# An antibody Fv against a Pseudomonas nuclear transport factor 2 family protein

The surface this antibody covers is a patch of helices, loops and short stretches of strand on a nuclear transport factor 2 family protein from an unclassified Pseudomonas. Every structure and outcome here is a computed view of that interface, with no laboratory measurement behind it.

Target sequence: MSNENQTVKSREIALDYLSRVSSGDIDKALELLSSDAKVWFPDKGHMNREELRDILKYAKTCFVDRIALVPYGVTAEGERVAVEVKGDAALKSGAAYDNKYHFLFIVKDGLITDLREYLDTIPAQKAFWS

Starting heavy (HC) and light (LC) variable domains: VH: QVQLQQSDAELVKPGASVKISCKASGYAFLWAKIHWAKQKPEQGLEWIGYIRISDGEIKYNEKFKGKATLTADKSSSTAYMQLNSLTSEDSAVYFCKRGPLDHWGQGTTLTVSS VL: DIQMTQSPASLSVSVGETVTITCRASENIEKRLAWYQQKQGKSPQLLVYAAKNLEDGVPSRFSGSGSGTQYSLKINSLQSEDFGSYYCQHMGDDPPTFGGGTRLEIK

Here is the predicted structure of the unmutated complex.
């Protein structure tokens, strides 16, 4: 069994998650997380999968259409996948939302068990939490 | 379904205080502001202020500083507005609203009468 | 603070007519404007966001337009259920103030 096979699978699952979130398919995106997945944000702390569902569904309501999440760098080794992402959306407030993210995924047995979403919290706070 | 359920109509005497509640469900309460607005029958809508639930930041319209006090209880997903030193000018319908968008509470009618 | 000047304050019209309501902001709000409809005894309901986008379920006879400081809500071929009050609200800066409102009454 090679680390390269796990790395490919882990990378695919991480990128699939981002694609599903970007498409606005929140429930389908969360199917890629284990039921006991640990989620973390820098300004929100630790949360579970269902709390993440609530946040993502709320954020979706703020968009005119959807958020474009475009990966521009991927580093993967075994079960760990780090993804640099550019996010862009038009907001229902009339403002534009731009951000850059660094996601860290831990993938075990084909499911995301840990998700850490690093981002610039100022634009996010203005867009969603104001 | 996002819902903002406000407390029932109030009939109060001049000089009293009242506390109007706004119970939220169907969304991540911690992460959005709750805004409050006043509407008199002949005067349209006035913005009172907001409370940002995550850190408790509050901003008031200058007109309502000292009149209104905004608070929230994260554990019950409920925002509150207390109105002090009531006069007949405070008789109005008061709304809570999830900011920045479209979900309004049903309104709470306040009648200040001697 | 940004001031919103909404006109007209009231309008008496017949079913089938076309109505335009305007809001002028005291400074550029970059299309950060919403329109609400309020029927008597009810809470306001969002019609238009970001100046021109219709909220889901809003009939296509409603349209929003404008930029900078000048914004309009147009109702084509007015229906009996359209009578009520209309408000604009800017979201460009704090405080997010409302226009003075427009009462739309049956002639």
């Amino acid at each position: 069994m090679s680390n390269e096979n796990q790395t490919v699978k882990s990378r695919e699952i991480a990128l699939d998650y981002l694609s599903r979130v970007s498409s606005g398919d929140i429930d389908k995106a969360l199917e890629l997380l284990s039921s006991d997945a640990k989620v973390w944000f820098p300004d929100k702390g630790h949360m579970n999968r269902e709390e993440l569902r609530d946040i993502l569904k709320y954020a979706k309501t703020c968009f005119v259409d959807r958020i474009a999440l475009v990966p521009y760098g991927v580093t993967a080794e075994g079960e760990r996948v780090a993804v640099e992402v550019k996010g862009d959306a038009a907001l229902k407030s009339g403002a534009a939302y731009d951000n850059k993210y660094h996601f860290l995924f831990i993938v075990k047995d084909g499911l995301i068990t840990d998700l850490r979403e690093y981002l610039d919290t100022i634009p996010a706070q203005k867009a969603f939490w104001s | 379904q996002v819902q903002l359920q406000q407390s029932d109509a109030e009939l109060v005497k001049p000089g009293a205080s009242v506390k109007i509640s706004c119970k939220a469900s169907g969304y991540a309460f911690l992460w959005a502001k709750i805004h409050w607005a006043k509407q008199k029958p002949e005067q349209g809508l006035e913005w009172i202020g907001y409370i940002r639930i995550s850190d408790g930041e509050i901003k008031y319209n200058e007109k309502f500083k000292g009149k209104a006090t905004l608070t929230a209880d994260k554990s019950s997903s409920t925002a509150y507005m207390q109105l002090n030193s009531l006069t007949s000018e405070d008789s109005a319908v008061y709304f809570c609203k999830r900011g920045p968008l479209d979900h309004w509470g049903q309104g709470t009618t306040l009648t200040v009468s001697s | 603070d940004i001031q919103m000047t909404q006109s007209p304050a009231s309008l008496s019209v017949s079913v089938g007519e076309t109505v335009t309501i305007t809001c002028r902001a005291s400074e550029n709000i970059e299309k950060r404007l919403a329109w609400y409809q309020q029927k008597q005894g009810k809470s306001p309901q969002l019609l238009v966001y970001a100046a021109k986008n219709l909220e889901d379920g809003v009939p296509s006879r409603f349209s929003g337009s404008g930029s900078g400081t000048q914004y309009s809500l147009k109702i084509n071929s007015l229906q009996s259920e359209d009578f009520g009050s209309y408000y604009c609200q800017h979201m460009g800066d704090d405080p997010p103030t409302f226009g003075g409102g427009t009462r739309l009454e049956i002639k």

Numbering runs sequentially along each chain, and residues without HC or LC belong to the target. At the start, the HC rests on Lys44, Asp54, Ile55, Tyr58, Gln125 and Ser130, while the LC covers Val64 and the stretch from Lys92 to Ala95. This design is the current lead until a mutant outperforms it.

## The Tyr58 helix and the Lys92 loop

With HC A28Y and A32G, predicted binding weakens relative to the current lead. These CDR-H1 alanines pack on Asp54 and Tyr58, respectively. The mutant has no reliable pose, so we cannot tell whether added bulk or a lost methyl group is responsible.

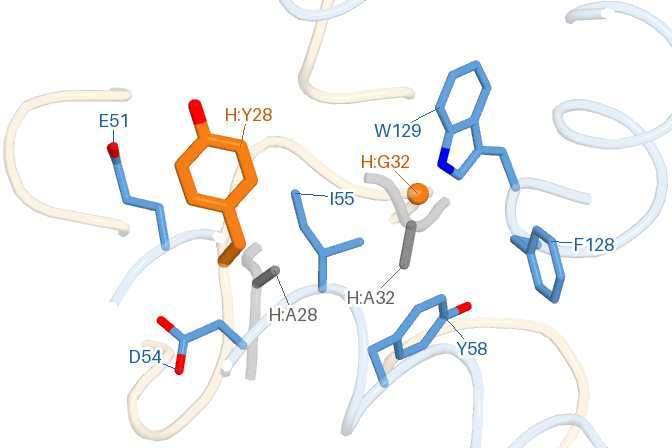
HC A28Y and A32G near Asp54 and Tyr58, with old side chains gray, new ones orange and target residues blue. These views use one predicted model apiece and draw its polar contacts as dashes; the discussion ignores those that don't recur across predictions.

The mutant LC Y49M plus A50Q shows a large loss in predicted affinity. In the lead, framework residue LC Tyr49 lies against Val64 and Lys92, and LC Ala50 in CDR-L2 makes a backbone-to-backbone hydrogen bond with Lys92. The mutant cannot be placed confidently. Such a close backbone approach may leave little room for glutamine.

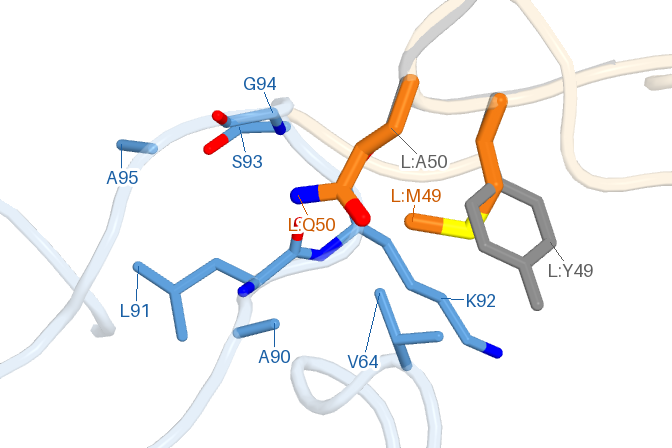
LC Y49M and A50Q, overlaid on the earlier pose, beside Val64 and Lys92.

## Around Ser130 and Val64

Predicted binding after HC K33A and LC N53Y is much stronger. LC Tyr53 packs on Val64, which asparagine only grazed, and a ring suits that hydrophobic side chain. HC Ala33 still touches Ser130, while HC His35 and HC Tyr50 gain hydrogen bonds to it, perhaps because removing lysine makes room. Either mutation could drive the gain, and both enter the current lead.

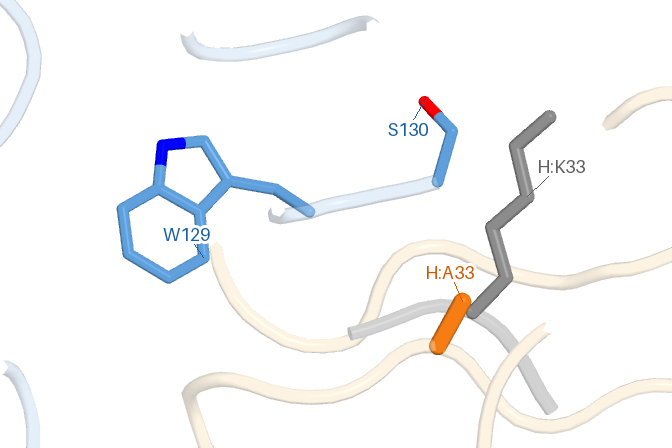
HC K33A beside Trp129 and Ser130.

Modelled binding after HC G99Y and LC A50Y is far worse than the current lead's. Large rings replace a CDR-H3 glycine that brushes Tyr58 and the alanine bonded to Lys92. Crowding is plausible, but no dependable pose emerges to confirm it.

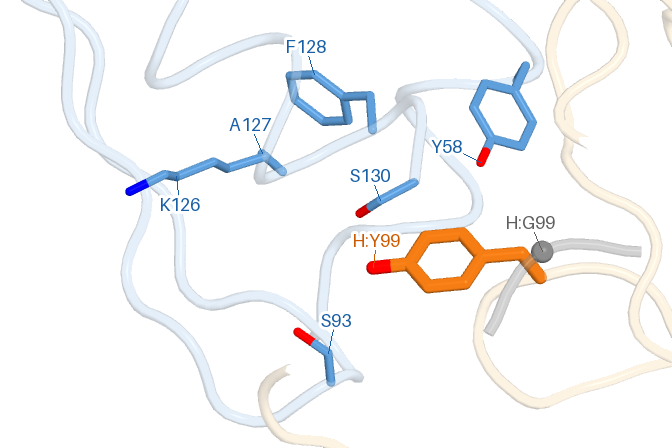
HC G99Y with Tyr58, Phe128 and Ser130.

The mutant carrying HC A28N, W31M and H35Q with LC Y53M, modelled on the target, appears a much weaker binder. HC Asn28 gains a hydrogen bond to Asp54, and HC Gln35 keeps the one to Ser130. However, HC Met31 gives up tryptophan's contacts with Lys44, Met47 and Trp129, lying along the Tyr58 helix instead. LC Met53 hardly reaches Val64, and HC Tyr50 and HC Arg52 lose their bonds to Ser130. One new bond apparently cannot repay these losses.

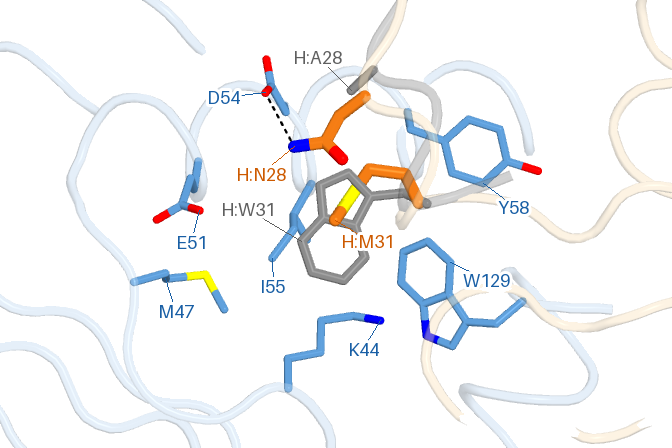
HC W31M and A28N among Lys44, Met47, Asp54, Ile55 and Trp129.

With HC P100R and LC Y49R, predicted binding falls sharply. HC Arg100 bonds to the backbone of Ser130, which proline only skimmed, but HC Tyr50 and HC Arg52 lose their bonds there. LC Arg49 still packs on Lys92, bringing a positive charge to a lysine, which may be costly.

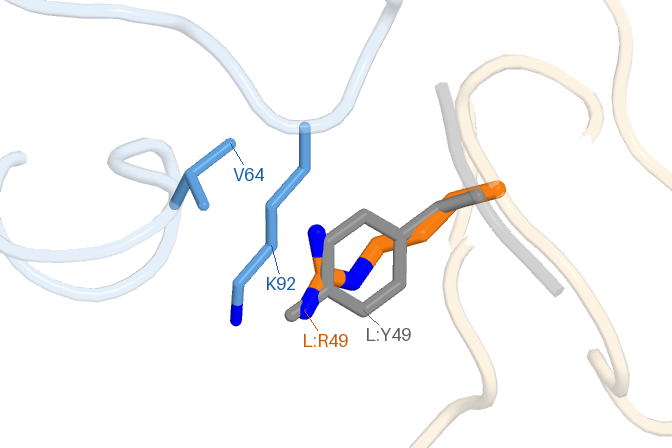
LC Y49R beside Val64 and Lys92.

Combining HC A32M, Y50N and P100T with LC Y53M gives a loss in computed affinity. The methionines keep the contacts with Tyr58 and Val64, and HC Thr100 stays peripheral. HC Asn50 loses tyrosine's packing and hydrogen bond at Ser130, while HC Arg52 switches its bond from Ser130 to Gln125. A looser hold on Ser130 may explain the decline.

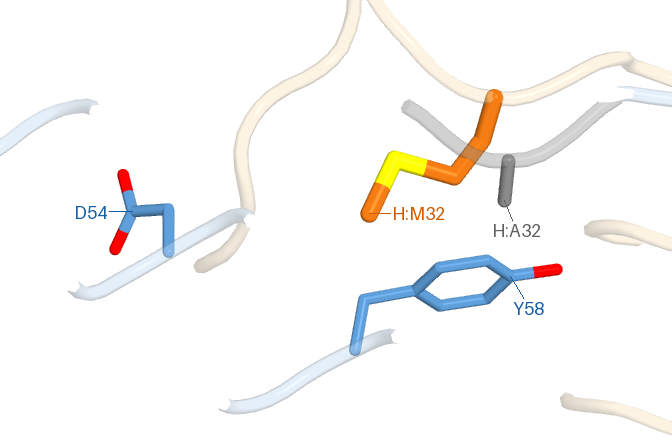
HC A32M beside Asp54 and Tyr58.

Predicted binding after LC Y49M and Y53S is weaker. LC Met49 still meets Lys92, but LC Ser53 seems too short to cover Val64. Across the interface, HC Tyr50 also loses its bond to Ser130.

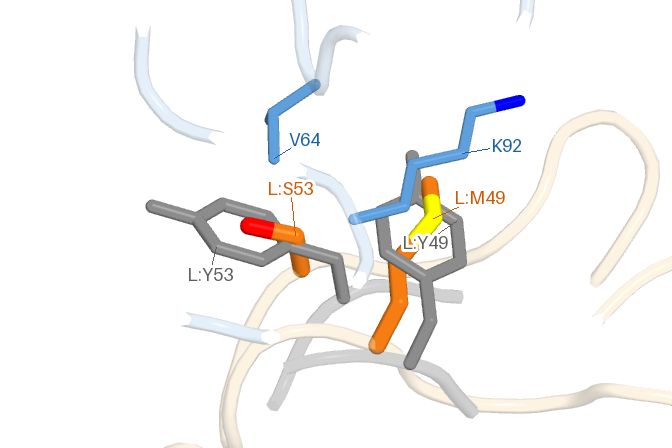
LC Y49M and Y53S facing Val64 and Lys92.

Expected binding after LC Y49D, A50E, Y53F and E55Y is far worse than the current lead's. These positions line Lys92 and Val64, with LC Glu55 only at the fringe. Acids near a lysine might look attractive, but burying them is expensive. Without a trustworthy pose, that explanation remains a guess.

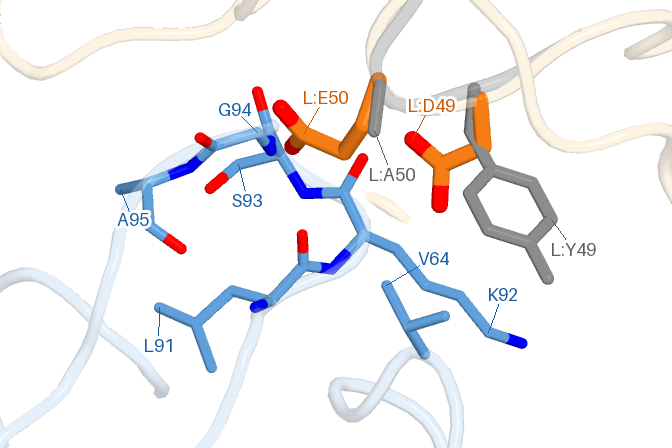
LC A50E and Y49D, overlaid on the earlier pose, near Val64 and Lys92.

## From Asp43 and Trp129 across to Ala95

The HC S54Y plus LC D94N mutant, modelled in complex, appears a stronger binder. HC Ser54 in CDR-H2 has no steady contact, whereas tyrosine packs on Lys44 and Trp129 and hydrogen bonds to Asp43 and Gln125. HC Trp31 trades Met47 for Tyr58. LC position 94 makes no lasting contact either way, so the tyrosine is the likelier cause. Both mutations carry forward.

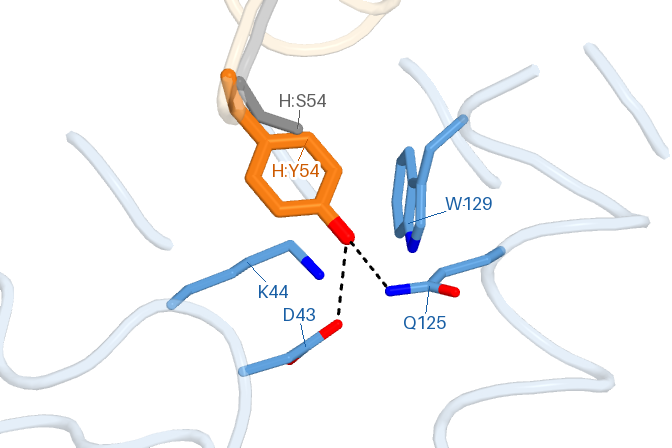
HC S54Y among Asp43, Lys44, Gln125 and Trp129.

With HC A33P and P100K plus LC K31G and R32T, predicted binding improves. HC Pro33 adds packing on Trp129. HC Lys100 bonds to Ser130 and to the backbones of Lys126 and Ser130, plausibly because an amine suits the oxygens at this end of the chain. LC Thr32 adds Ser93 to arginine's contacts with Gly94 and Ala95, while LC Gly31 remains marginal. HC Trp31 loses Tyr58 and Trp129, and HC Arg52 its bond to Ser130. All four mutations join the current lead, their separate contributions unknown.

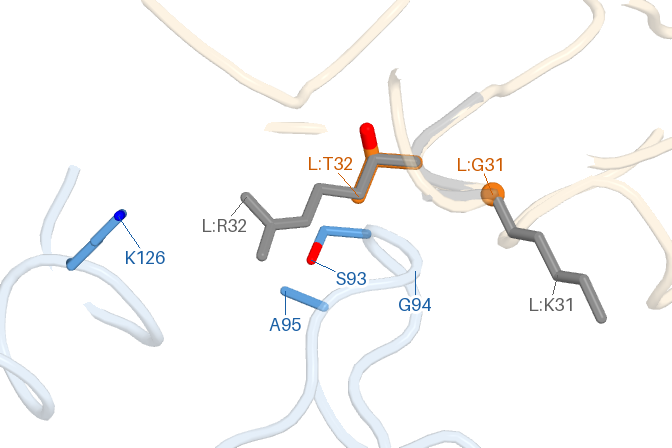
LC R32T and K31G along Ser93, Gly94 and Ala95.

The mutant HC A32H and Y54P with LC Y49P and M91S shows a large loss in predicted affinity. HC His32 gains a hydrogen bond to Asp54, and LC Ser91 one to the backbone of Ser93. But HC Pro54 abandons Asp43, Lys44 and Trp129, and HC Tyr50 and HC Arg52 lose packing nearby. LC Pro49 still touches Lys92, though proline may strain the framework.

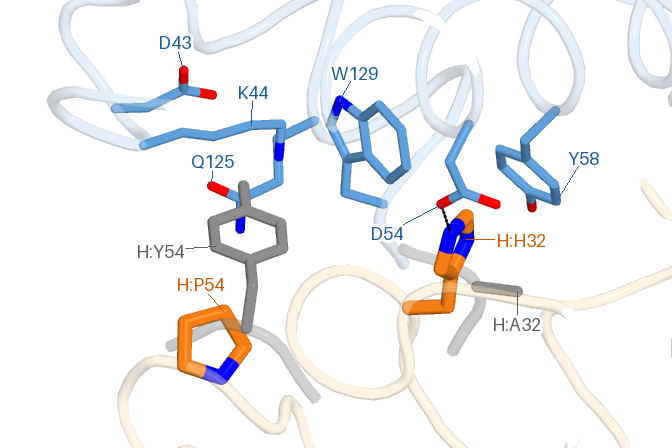
HC A32H and Y54P with Asp43, Lys44, Asp54, Tyr58 and Trp129.

## The rings facing Lys92, Ser130 and Lys44

Predicted binding after LC E30Q and Y49K is weaker. LC position 30 only grazes Gly94, before and after. LC Lys49 keeps tyrosine's contact with Lys92 but sets like charges close together, suggesting repulsion, as with the earlier arginine.

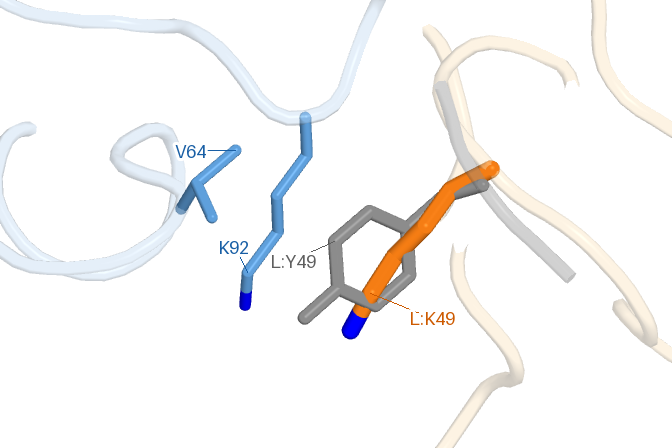
LC Y49K beside Val64 and Lys92.

Computed binding after HC Y50H and LC M91F is about level with the current lead's. HC His50 preserves packing on Ser130, LC Phe91 does the same on Ser93, and LC Tyr49 picks up Val64. Both replacements seem tolerated, but neither is kept.

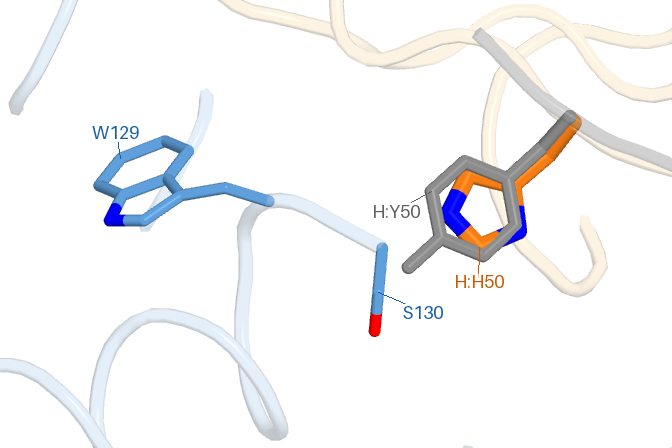
HC Y50H beside Trp129 and Ser130.

The HC Y54A plus G99K mutant, modelled on the target, appears a weaker binder. HC Lys99 packs on Tyr58 and bonds to Thr61, well beyond glycine's reach. Yet HC Ala54 loses all of tyrosine's contacts, HC Arg98 leaves Tyr58, and HC Lys100 loses its bonds to the target's backbone. The losses apparently outweigh the gains.

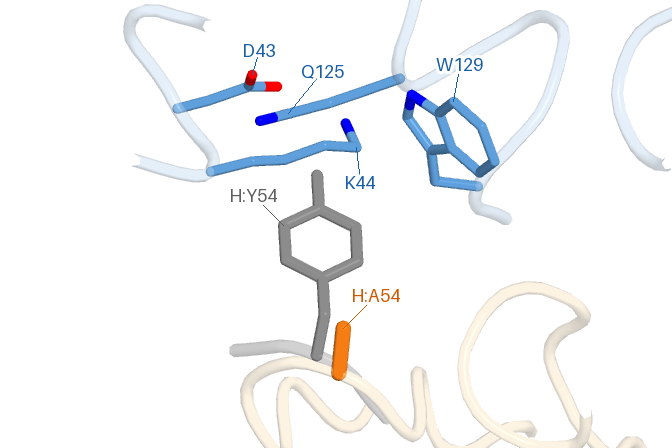
HC Y54A with Asp43, Lys44, Gln125 and Trp129.

With HC Y54F and LC L33M, predicted binding is essentially unchanged, and the current lead stays. HC Phe54 drops the hydrogen bond to Asp43 but still packs on Lys44 and Trp129, while LC position 33 remains at the edge of Ser93. The ring therefore seems to matter more than its hydroxyl.

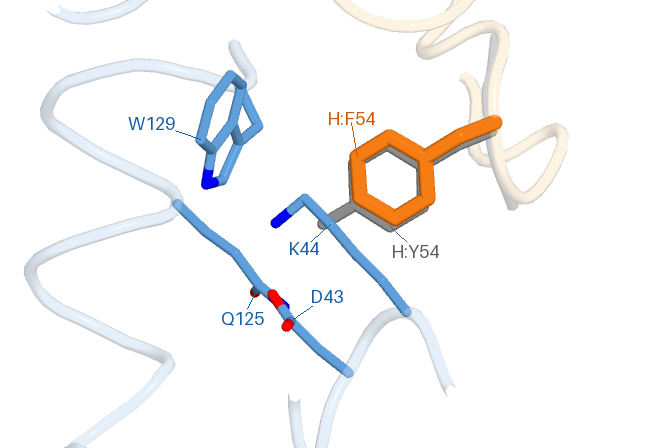
HC Y54F among Asp43, Lys44, Gln125 and Trp129.

## The whole interface

The best design carries HC K33P, S54Y and P100K with LC K31G, R32T, N53Y and D94N. It is predicted to bind far better than the start, with a confidently modelled interface.

Its sequence: VH: QVQLQQSDAELVKPGASVKISCKASGYAFLWAPIHWAKQKPEQGLEWIGYIRIYDGEIKYNEKFKGKATLTADKSSSTAYMQLNSLTSEDSAVYFCKRGKLDHWGQGTTLTVSS VL: DIQMTQSPASLSVSVGETVTITCRASENIEGTLAWYQQKQGKSPQLLVYAAKYLEDGVPSRFSGSGSGTQYSLKINSLQSEDFGSYYCQHMGDNPPTFGGGTRLEIK

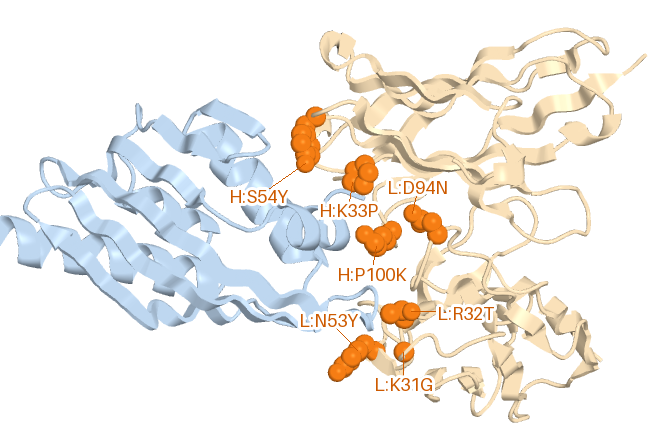
The whole complex, target pale blue and binder pale orange, with side chains that differ from the start as orange spheres.

Because mutations came in groups, the preferences at individual positions are inferences. On the HC, the predictions favor tryptophan at 31 across Lys44 and Ile55, and tyrosine or phenylalanine at 54 against Lys44 and Trp129. Around Ser130, they favor compact proline or alanine at 33, tyrosine or histidine at 50, and lysine at 100. On the LC, they favor tyrosines at 49 and 53 over Lys92 and Val64, alanine at 50 with its backbone bond to Lys92, and threonine at 32 along Ser93 to Ala95.

They argue against charge at LC 49, bulk at LC 50, replacing HC Gly99 with a large residue, and giving up aromatic packing for a new hydrogen bond elsewhere.